# Swapping residues in an antibody against a Methanosarcina DUF2795 protein

The target, from a Methanosarcina DUF2795 domain-containing protein: METGSQGKNIEEKLPMETEKVLAKVNFPAKKSDIIEEARKQGVQDSILENLGMLPDREYKSIDDVRQERTRR

The starting antibody Fv: VH: EVQLQQSGPELVKPGASVKISCKASGYTSTDAYMHWVKQSHGKSLEWVGYTSPYSGSTGYNQKFKSKATLTLDNSSRTAYMELRSLTSEDSAVYYCVRQELLDSGTPDWYWGQGTTLTVSS VL: DIKMTQSPSSMYASLGERVTITCKASQGISNFLSWFQQKPGKSPKTLIYRASNLADGVPSRFSGSGSGQDYSLTISSLEYEDMGIYYCLQSLYYPFTFGAGTKLELK

Computed backbone of the complex, before any changes:
């Protein structure tokens, strides 16, 4: 398990750039706070577009954000 | 290339309800936010609300919260908008609009063909 | 609600003319602004997304610019097929809000 091919679910994780954005966000946070941090970090356009699709609400945590990027 | 097919035009009496459907087809249609937009008098556009295929959440423009009910059936790739207690003010063309993000990085707004609703005595 | 003030409400222009349509948001929308074209009897069609990106299949005579609260759509040289109604949309804050539209007519 700890050697060779790992069994982690990469599809359940957000892109690395997105994770770096969310790590700097102070939760609870509004969508606009997340977008502001993403722009500050200079993320790729695709990352910014994806974050822009988030429902406009307050997010309690990184996991709350992941809920809008993973099938229920 | 997403294709959105809406149900046909409706002519109804005041007080009735109507349920408009929007079926998505194509490779990229399985995971996208679905929005609904009202167009009044052939010009005025108003956002009604959205459904999330991810969380199952639904959100509404407060103006439409008591008028519309939005649902999404992921298995049939069909979104629905029910409009209730209809009045002449509800006569409009209603669009479903799919907010698509492609991994190729070409986001776009895909509009259905529209459903004309006429509420008449 | 964010008010999108679109100008002008209508205009006449000649073929080959440079046309500019503006939208002003009542607060900053971080370039989450799209432009649509709607021809009579048809659904709106996306021209520009995120303020300045040309949607696939849209002629290069269309361009978008702006930031913060102030955004513009430009048609560098008007063609006959460009007649229709143009709308802006902000998509950062709920409710999403549209400009009132600009009806573009040939002289």
């Amino acid at each position: 398990m700890e050697t060779g091919s790992q069994g982690k679910n990469i599809e359940e994780k957000l892109p690395m750039e997105t994770e770096k954005v969310l790590a700097k966000v102070n939760f609870p946070a509004k969508k606009s706070d997340i977008i502001e941090e993403a722009r500050k970090q200079g993320v790729q356009d695709s990352i910014l577009e994806n974050l822009g699709m988030l429902p406009d609400r307050e997010y309690k945590s990184i996991d709350d954000v992941r809920q809008e990027r993973t099938r229920r | 290339e997403v294709q959105l097919q809406q149900s046909g035009p409706e002519l109804v009496k005041p007080g009735a309800s109507v349920k408009i459907s929007c079926k998505a087809s194509g490779y990229t249609s399985t995971d996208a936010y679905m929005h609904w937009v009202k167009q009044s008098h052939g010009k005025s556009l108003e956002w009604v609300g959205y459904t999330s295929p991810y969380s199952g959440s639904t959100g509404y423009n407060q103006k439409f919260k008591s008028k519309a009910t939005l649902t999404l059936d992921n298995s049939s790739r069909t979104a629905y908008m029910e409009l209730r207690s209809l009045t002449s003010e509800d006569s409009a063309v209603y669009y479903c609009v799919r907010q698509e993000l492609l991994d190729s990085g070409t986001p776009d707004w895909y509009w259905g063909q529209g459903t004309t609703l006429t509420v008449s005595s | 609600d964010i008010k999108m003030t679109q100008s002008p409400s209508s205009m006449y222009a000649s073929l080959g003319e440079r046309v500019t349509i503006t939208c002003k948001a009542s607060q900053g929308i971080s370039n989450f602004l799209s432009w649509f074209q709607q021809k009579p009897g048809k659904s709106p069609k996306t021209l520009i997304y995120r303020a300045s990106n040309l949607a696939d299949g849209v002629p290069s005579r269309f361009s978008g610019s702006g930031s913060g609260q102030d955004y513009s759509l430009t048609i560098s040289s008007l063609e006959y097929e460009d007649m229709g109604i143009y709308y802006c949309l902000q998509s950062l804050y709920y409710p999403f809000t549209f400009g009132a539209g600009t009806k573009l007519e040939l002289k």

All structures and binding outcomes here were predicted from modelled interfaces, not measured. H: and L: mark the antibody's heavy and light chains, target residues carry no prefix, and numbering runs sequentially along each chain.

In the starting model, the heavy chain covered M53, P55 and the target's tail, from Q67 to R72. H:Y33, H:S52 and H:S55 all hydrogen-bonded to E68. The light chain met the helical surface around K31, I35 and E49 and reached the loop at P55 and D56. Each variant was built on the best design so far, called the baseline.

## H:Y54D and H:E100L

The binder bearing H:Y54D and H:E100L was predicted to stick to the target far worse than the starting baseline. H:Y54 had rested against E68, R69 and T70, while H:E100 only grazed M53. The variant could not be placed reliably. Losing the ring may have hurt, as may putting an acid beside E68, but neither swap was tested alone.

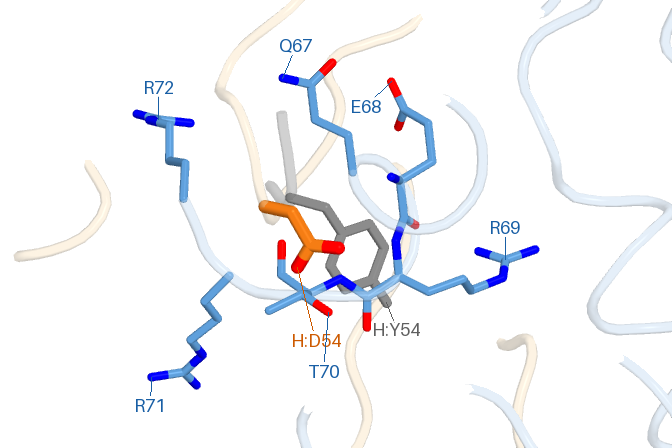
H:Y54D laid onto the baseline pose near E68, R69 and T70, with the old side chain gray, the new one orange and target residues blue. Throughout, dashed lines are the polar contacts of just the one model drawn; some don't hold up in repeat predictions, and the text doesn't count them.

## H:D31I and L:Y94P

Per the model, binding after H:D31I and L:Y94P moved sharply downward from the baseline. H:D31 had formed a salt bridge with R71, and L:Y94 had lain against P55 and D56, its backbone hydrogen-bonded to D56. No dependable pose emerged. Isoleucine has no charge, and proline lacks both an aromatic ring and a backbone NH, so either could have contributed.

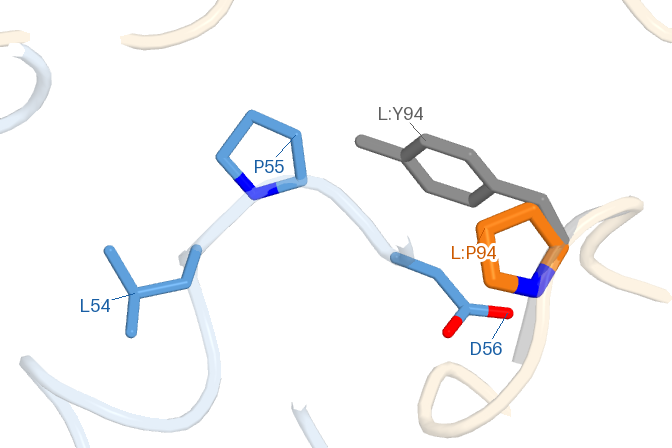
L:Y94P laid onto the baseline pose beside L54, P55 and D56.

## H:Y33V, L:F32G and L:S91R

Making H:Y33V, L:F32G and L:S91R left the baseline the better predicted binder by far. H:Y33 had touched M53 and P55 while bonding to E68, and L:F32 had covered I35, L48 and G52. The new pose was uncertain. Removing both rings probably cost packing, and arginine may have fitted poorly near the positive K31.

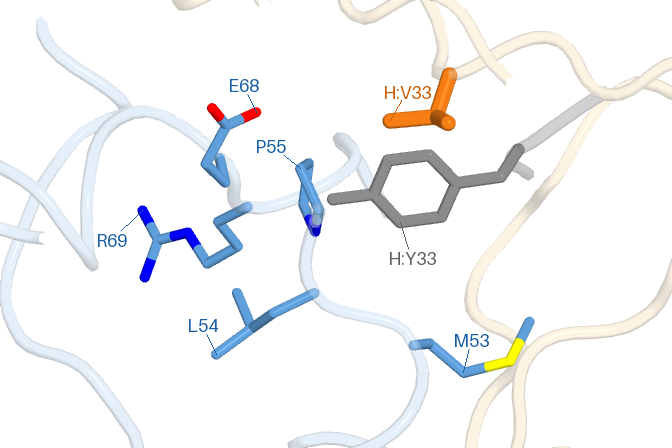
H:Y33V with target residues M53, P55, E68 and R69.

## H:Y50W, H:G56V and L:Y94F

For the variant with H:Y50W, H:G56V and L:Y94F, predicted affinity fell far below the baseline. Both tyrosines had contacted P55, but in a shifted pose their replacements met M53. H:Y33 and H:S52 each lost a hydrogen bond to E68, while H:V56 stayed at the fringe near R72. The bulkier tryptophan may have displaced the binder, though its effect was not isolated.

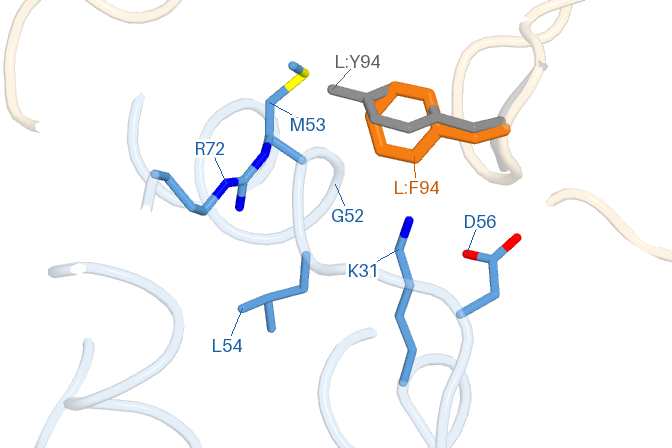
L:Y94F near M53 and D56, with the old binder laid onto the new pose.

## H:S55G and L:F32L

The binder carrying H:S55G and L:F32L was expected to hold the target far less well than the baseline. Glycine gave up the serine's hydrogen bond to E68 and its contact with Q67. L:L32 reached L48 and E49, where the ring had spanned I35, L48 and G52. The pose slid, and H:Y33 and H:S52 also lost bonds to E68, suggesting that these polar contacts depended on precise alignment.

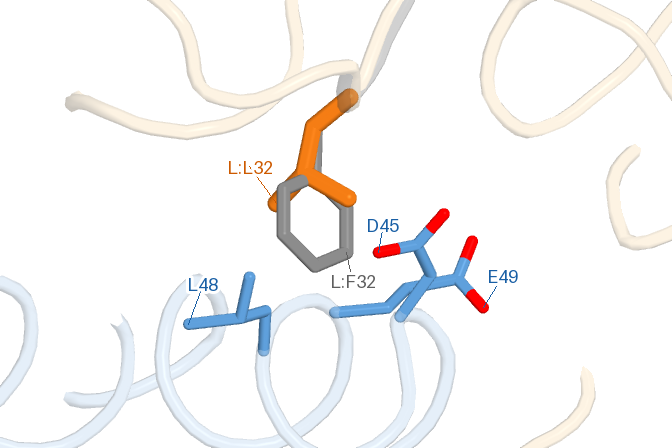
L:F32L near D45, L48 and E49, with the old binder laid onto the new pose.

## H:Y54K and H:S57G

Modelled binding after H:Y54K and H:S57G moved upward, and this variant became the baseline. Lysine traded the ring's packing for a hydrogen bond to the E68 backbone, despite sitting near the like-charged R69. H:S57 had only brushed E68, and glycine made no lasting contact.

Elsewhere, H:D31 gained a salt bridge to R69, L:R50 met L48 and the L:S91 backbone bonded to K31, although H:S52 lost its bond to E68. The benefit may have come from these scattered adjustments and cannot be assigned to either swap.

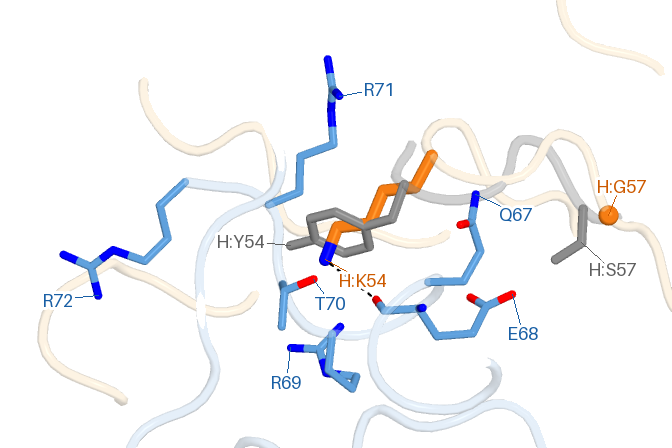
H:Y54K and H:S57G beside the target stretch from Q67 to R72.

## H:Y33L, H:K54Y and L:Y94S

Adding H:Y33L, H:K54Y and L:Y94S left the new baseline much the stronger binder in the model. H:Y33 had hydrogen-bonded to E68 and R69, which a leucine side chain cannot do, and serine offered little to replace the L:Y94 ring against P55. No trustworthy pose resulted. Since H:Y54 had been accommodated at the start, the other swaps seemed the likelier causes.

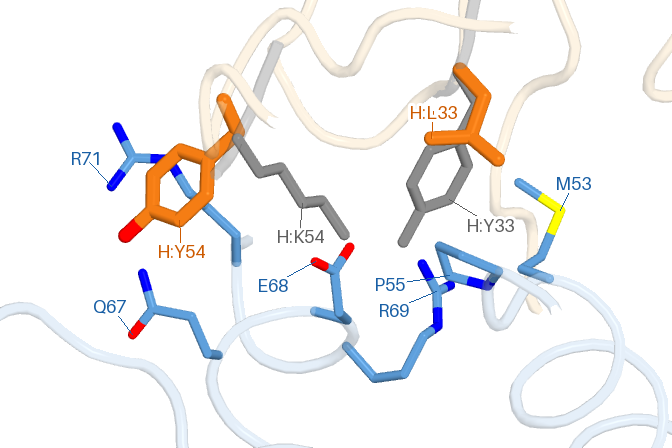
H:K54Y and H:Y33L laid onto the baseline pose near M53, P55, E68 and R69.

## H:K54Y, L:S91Y and L:Y94F

With H:K54Y, L:S91Y and L:Y94F, computed affinity rose above the baseline, and these swaps were carried forward alongside H:S57G. The restored H:Y54 leaned on R69, removing a close pairing of positive charges. L:F94 kept the tyrosine's contacts with P55 and D56, so those did not require the hydroxyl. L:Y91 lost the backbone bond to K31 and merely skimmed G52.

The pose also shifted. H:S52 regained E68, H:Y33 bonded to the R69 backbone and H:L101 settled against R69, while the H:D31 salt bridge to R69 disappeared. This new fit along the tail may explain the gain. Both H:K54Y and L:Y94F had appeared in much poorer variants, so the accompanying swaps mattered.

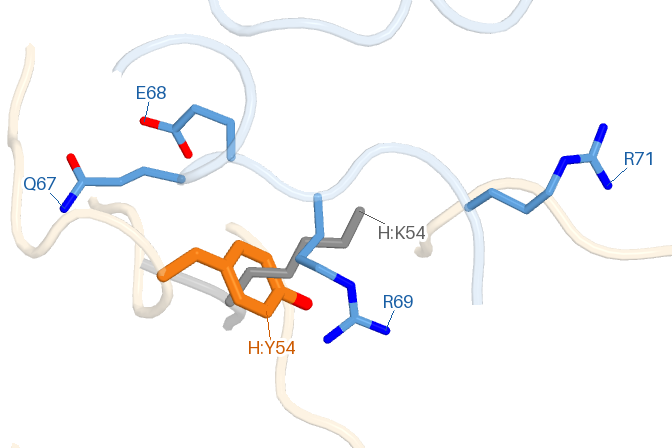
H:K54Y with target residues Q67, E68, R69 and R71.

## L:F32L and L:L92Q

The binder bearing L:F32L and L:L92Q was predicted to stick far worse than this baseline. L:F32 had been lying across E49, G52 and M53, while L:L92 touched G52 and bonded to K31 through its backbone. Both replacements made only glancing contact in a different pose. G52 has no side chain, so covering that part of the helix may take a broad nonpolar surface.

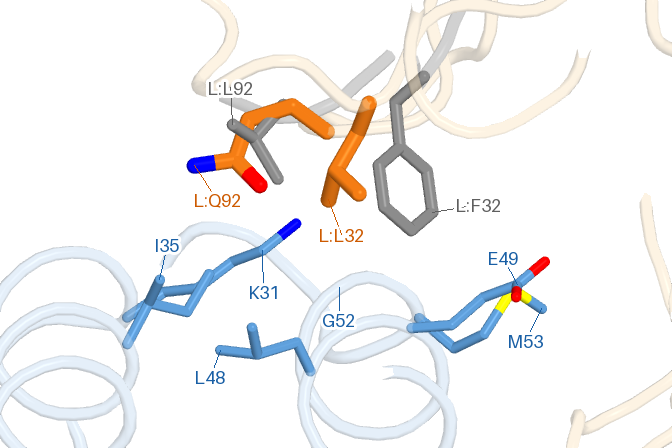
L:F32L and L:L92Q with K31, I35, L48 and G52.

## H:T30R, H:D108I and L:F94Y

Per the model, binding after H:T30R, H:D108I and L:F94Y moved downward from the baseline. L:Y94 reproduced the phenylalanine's contacts, and neither heavy-chain position engaged the target much before or after. However, H:L101 left R69, T70 and R71 for E49, N50 and M53. The swapped residues' own contacts did not explain the loss, which hinted at an indirect effect on CDR-H3, the loop carrying H:L101.

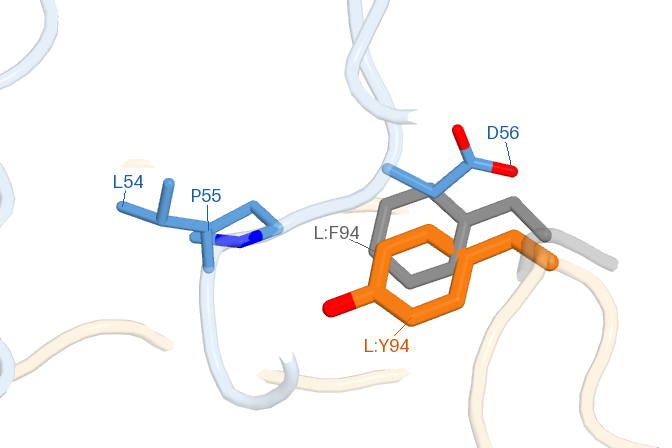
L:F94Y beside L54, P55 and D56.

## H:L102S and L:F32I

With H:L102S and L:F32I in place, the baseline remained the better predicted binder. H:L102 had bridged helix and tail, nestling against E49, N50 and M53 while its backbone bonded to those of T70 and R72. Serine just grazed N50. L:I32 moved toward D45 and L48, and H:Y33 lost bonds to E68 and R69. The missing bridge plausibly contributed to the shifted pose.

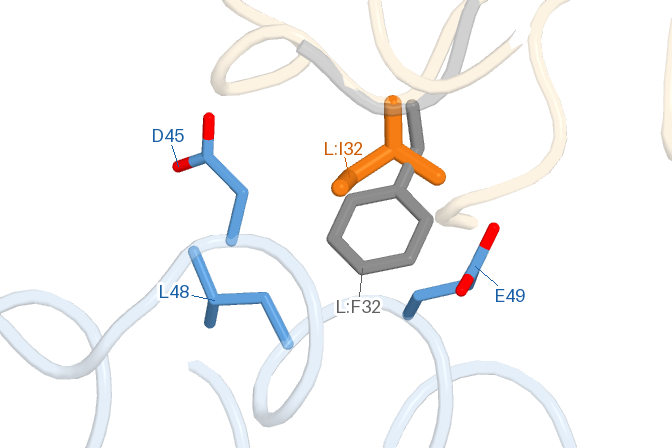
L:F32I near D45, L48 and E49, with the old binder laid onto the new pose.

## H:Y33W, H:E100T and L:F32M

For the H:Y33W, H:E100T and L:F32M variant, predicted affinity fell steeply from the baseline. The binder took a different pose, with H:W33 against M53 and without the tyrosine's bonds to E68 and R69. L:M32 contacted D45 and E49, leaving G52 and M53, and H:T100 remained peripheral. An aromatic ring alone may not have been enough to replace H:Y33.

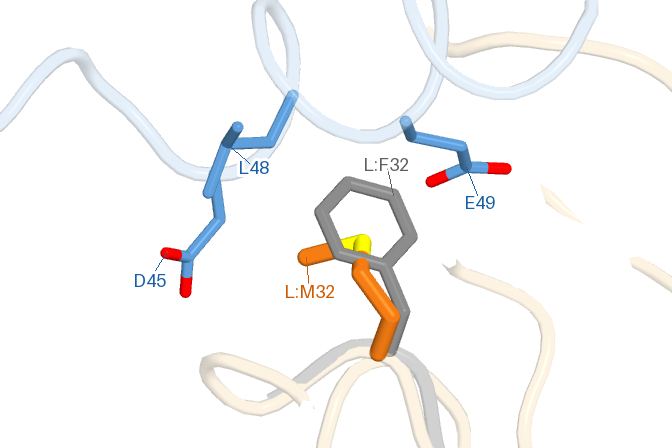
L:F32M near D45, L48 and E49, with the old binder laid onto the new pose.

## H:E100I and L:F32N

The binder carrying H:E100I and L:F32N was expected to grip far more weakly than the baseline. Its placement was too uncertain to read new contacts. Small, polar asparagine seemed a poor substitute for a ring across G52 and M53. Yet H:E100, despite scarcely touching the target, may have mattered too, since every variant replacing it fared far worse.

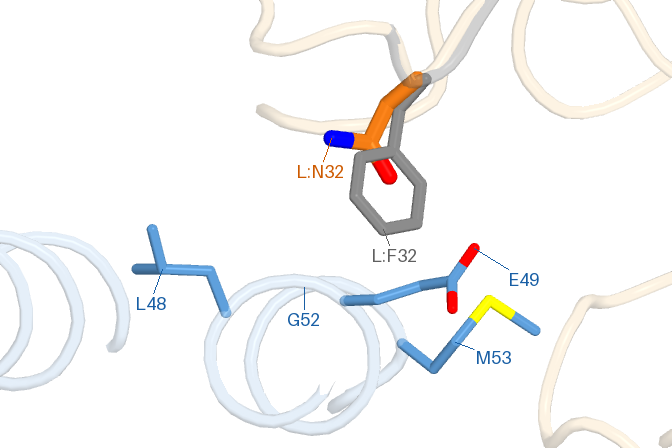
L:F32N laid onto the baseline pose near L48, E49, G52 and M53.

## H:L101F, L:L92S and L:Y93S

Modelled binding after H:L101F, L:L92S and L:Y93S dropped far below the baseline. H:L101 had lined the tail from R69 to R72, whereas phenylalanine kept R69 but turned toward N50 and M53 in a shifted pose. L:S92 retained the backbone bond to K31 without covering G52, and L:S93 lost the ring's packing against K31, S32 and D56. Thinner contact on both chains probably added up.

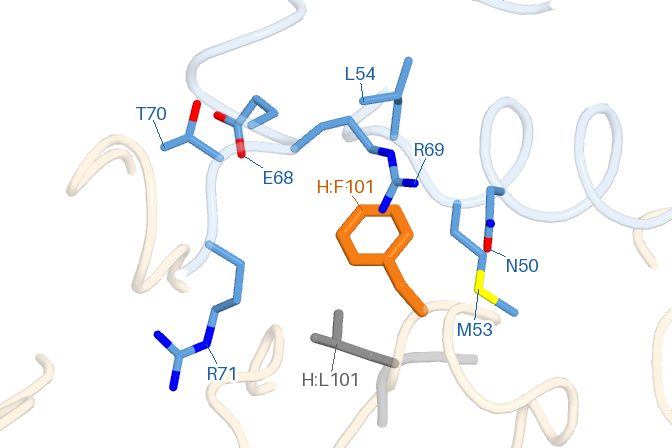
H:L101F with N50, M53, R69, T70 and R71.

## H:S55F and H:L101S

Introducing H:S55F and H:L101S left the baseline ahead in predicted binding. In a different pose, H:F55 touched L14, N50, L54, E68 and R69 but lacked the serine's hydrogen bond to E68. H:S101 gave up the tail, its backbone bonding to N50 instead. Extensive new packing apparently did not repay what was lost.

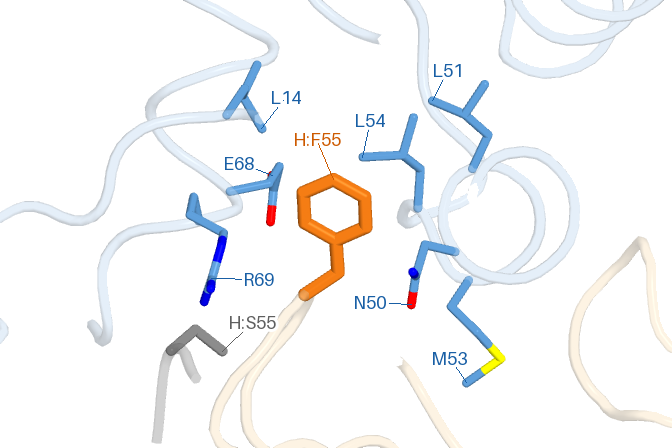
H:S55F near L14, N50, L54, E68 and R69, with the old binder laid onto the new pose.

## H:Q99A and H:L102A

For the H:Q99A and H:L102A variant, computed affinity fell relative to the baseline. H:A99 sat more closely against M53 than glutamine had, but H:A102 only brushed S46 and N50, and its backbone bonds to the tail vanished as the pose shifted. As with H:L102S, this suggested that leucine's bulk helped position its backbone.

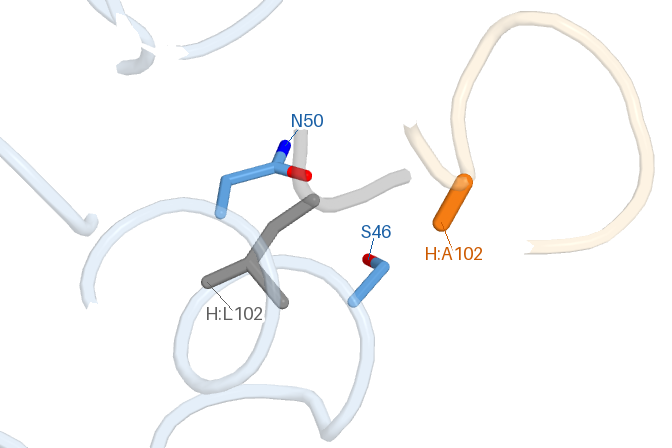
H:L102A near S46 and N50, with the old binder laid onto the new pose.

## H:P107F, L:L92V and L:F94S

The binder bearing H:P107F, L:L92V and L:F94S was predicted to stick far worse than the baseline. L:V92 and L:S94 kept their backbone bonds to K31 and D56 but lost packing against G52 and P55, respectively. H:F107 added only faint contact, and the shifted pose drew H:L101 off R69 and T70. Backbone bonds alone seemed insufficient to preserve the fit.

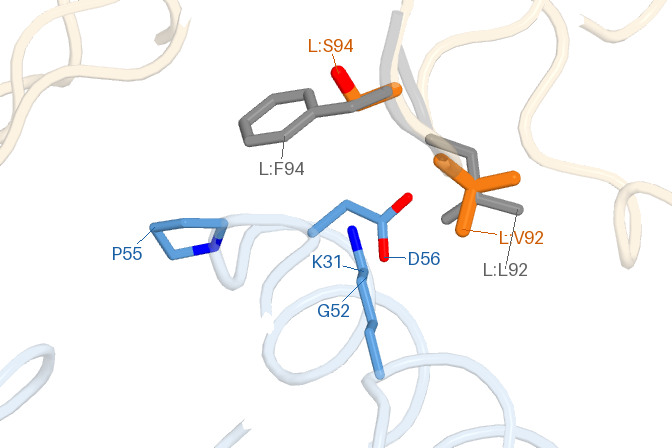
L:L92V and L:F94S with K31, G52, P55 and D56.

## The final design: H:S57G, L:S91Y and L:Y94F

The best design overall: VH: EVQLQQSGPELVKPGASVKISCKASGYTSTDAYMHWVKQSHGKSLEWVGYTSPYSGGTGYNQKFKSKATLTLDNSSRTAYMELRSLTSEDSAVYYCVRQELLDSGTPDWYWGQGTTLTVSS VL: DIKMTQSPSSMYASLGERVTITCKASQGISNFLSWFQQKPGKSPKTLIYRASNLADGVPSRFSGSGSGQDYSLTISSLEYEDMGIYYCLQYLYFPFTFGAGTKLELK

This design came from the eighth variant and was predicted to bind better than the start, with a confidently modelled interface. It retained H:S57G, L:S91Y and L:Y94F, while H:Y54K had been adopted and then reversed.

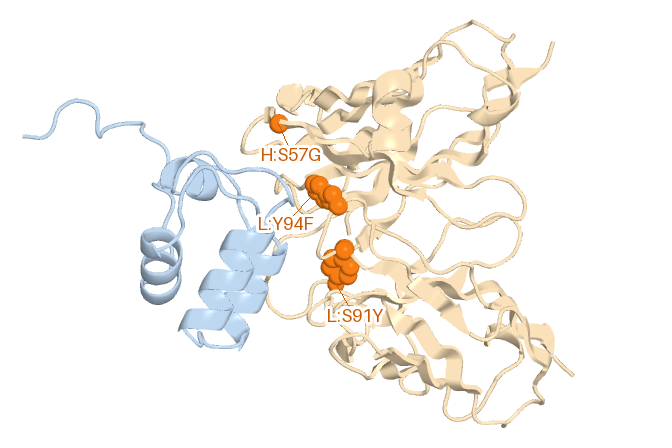
The final complex, with the target pale blue, the binder pale orange and side chains that differ from the start as orange spheres.

## What this target wants from a binder

Swaps always came in groups, so preferences at single positions remain inferences. Around E68, the predictions favored hydroxyl-bearing side chains at H:Y33, H:S52 and H:S55. Along the arginine-rich tail, they favored H:Y54 against R69, though lysine was also accommodated there, and leucines at H:L101 and H:L102, the latter linking the tail to the helix at E49, N50 and M53.

On the light chain, they favored phenylalanine at L:F32 and leucine at L:L92 over G52, with a ring at L:Y93 near K31 and S32. L:F94 or its tyrosine counterpart covered P55 and D56, and H:Y50 also rested on P55. The L:R50 salt bridge to E49 and the L:S30 hydrogen bond to R39 completed the interface, though neither position was varied.

The predictions argued against trading the contacting rings for small, polar or aliphatic side chains, shrinking the CDR-H3 leucines, replacing H:E100, or adding bulk at the expense of hydrogen bonds to E68.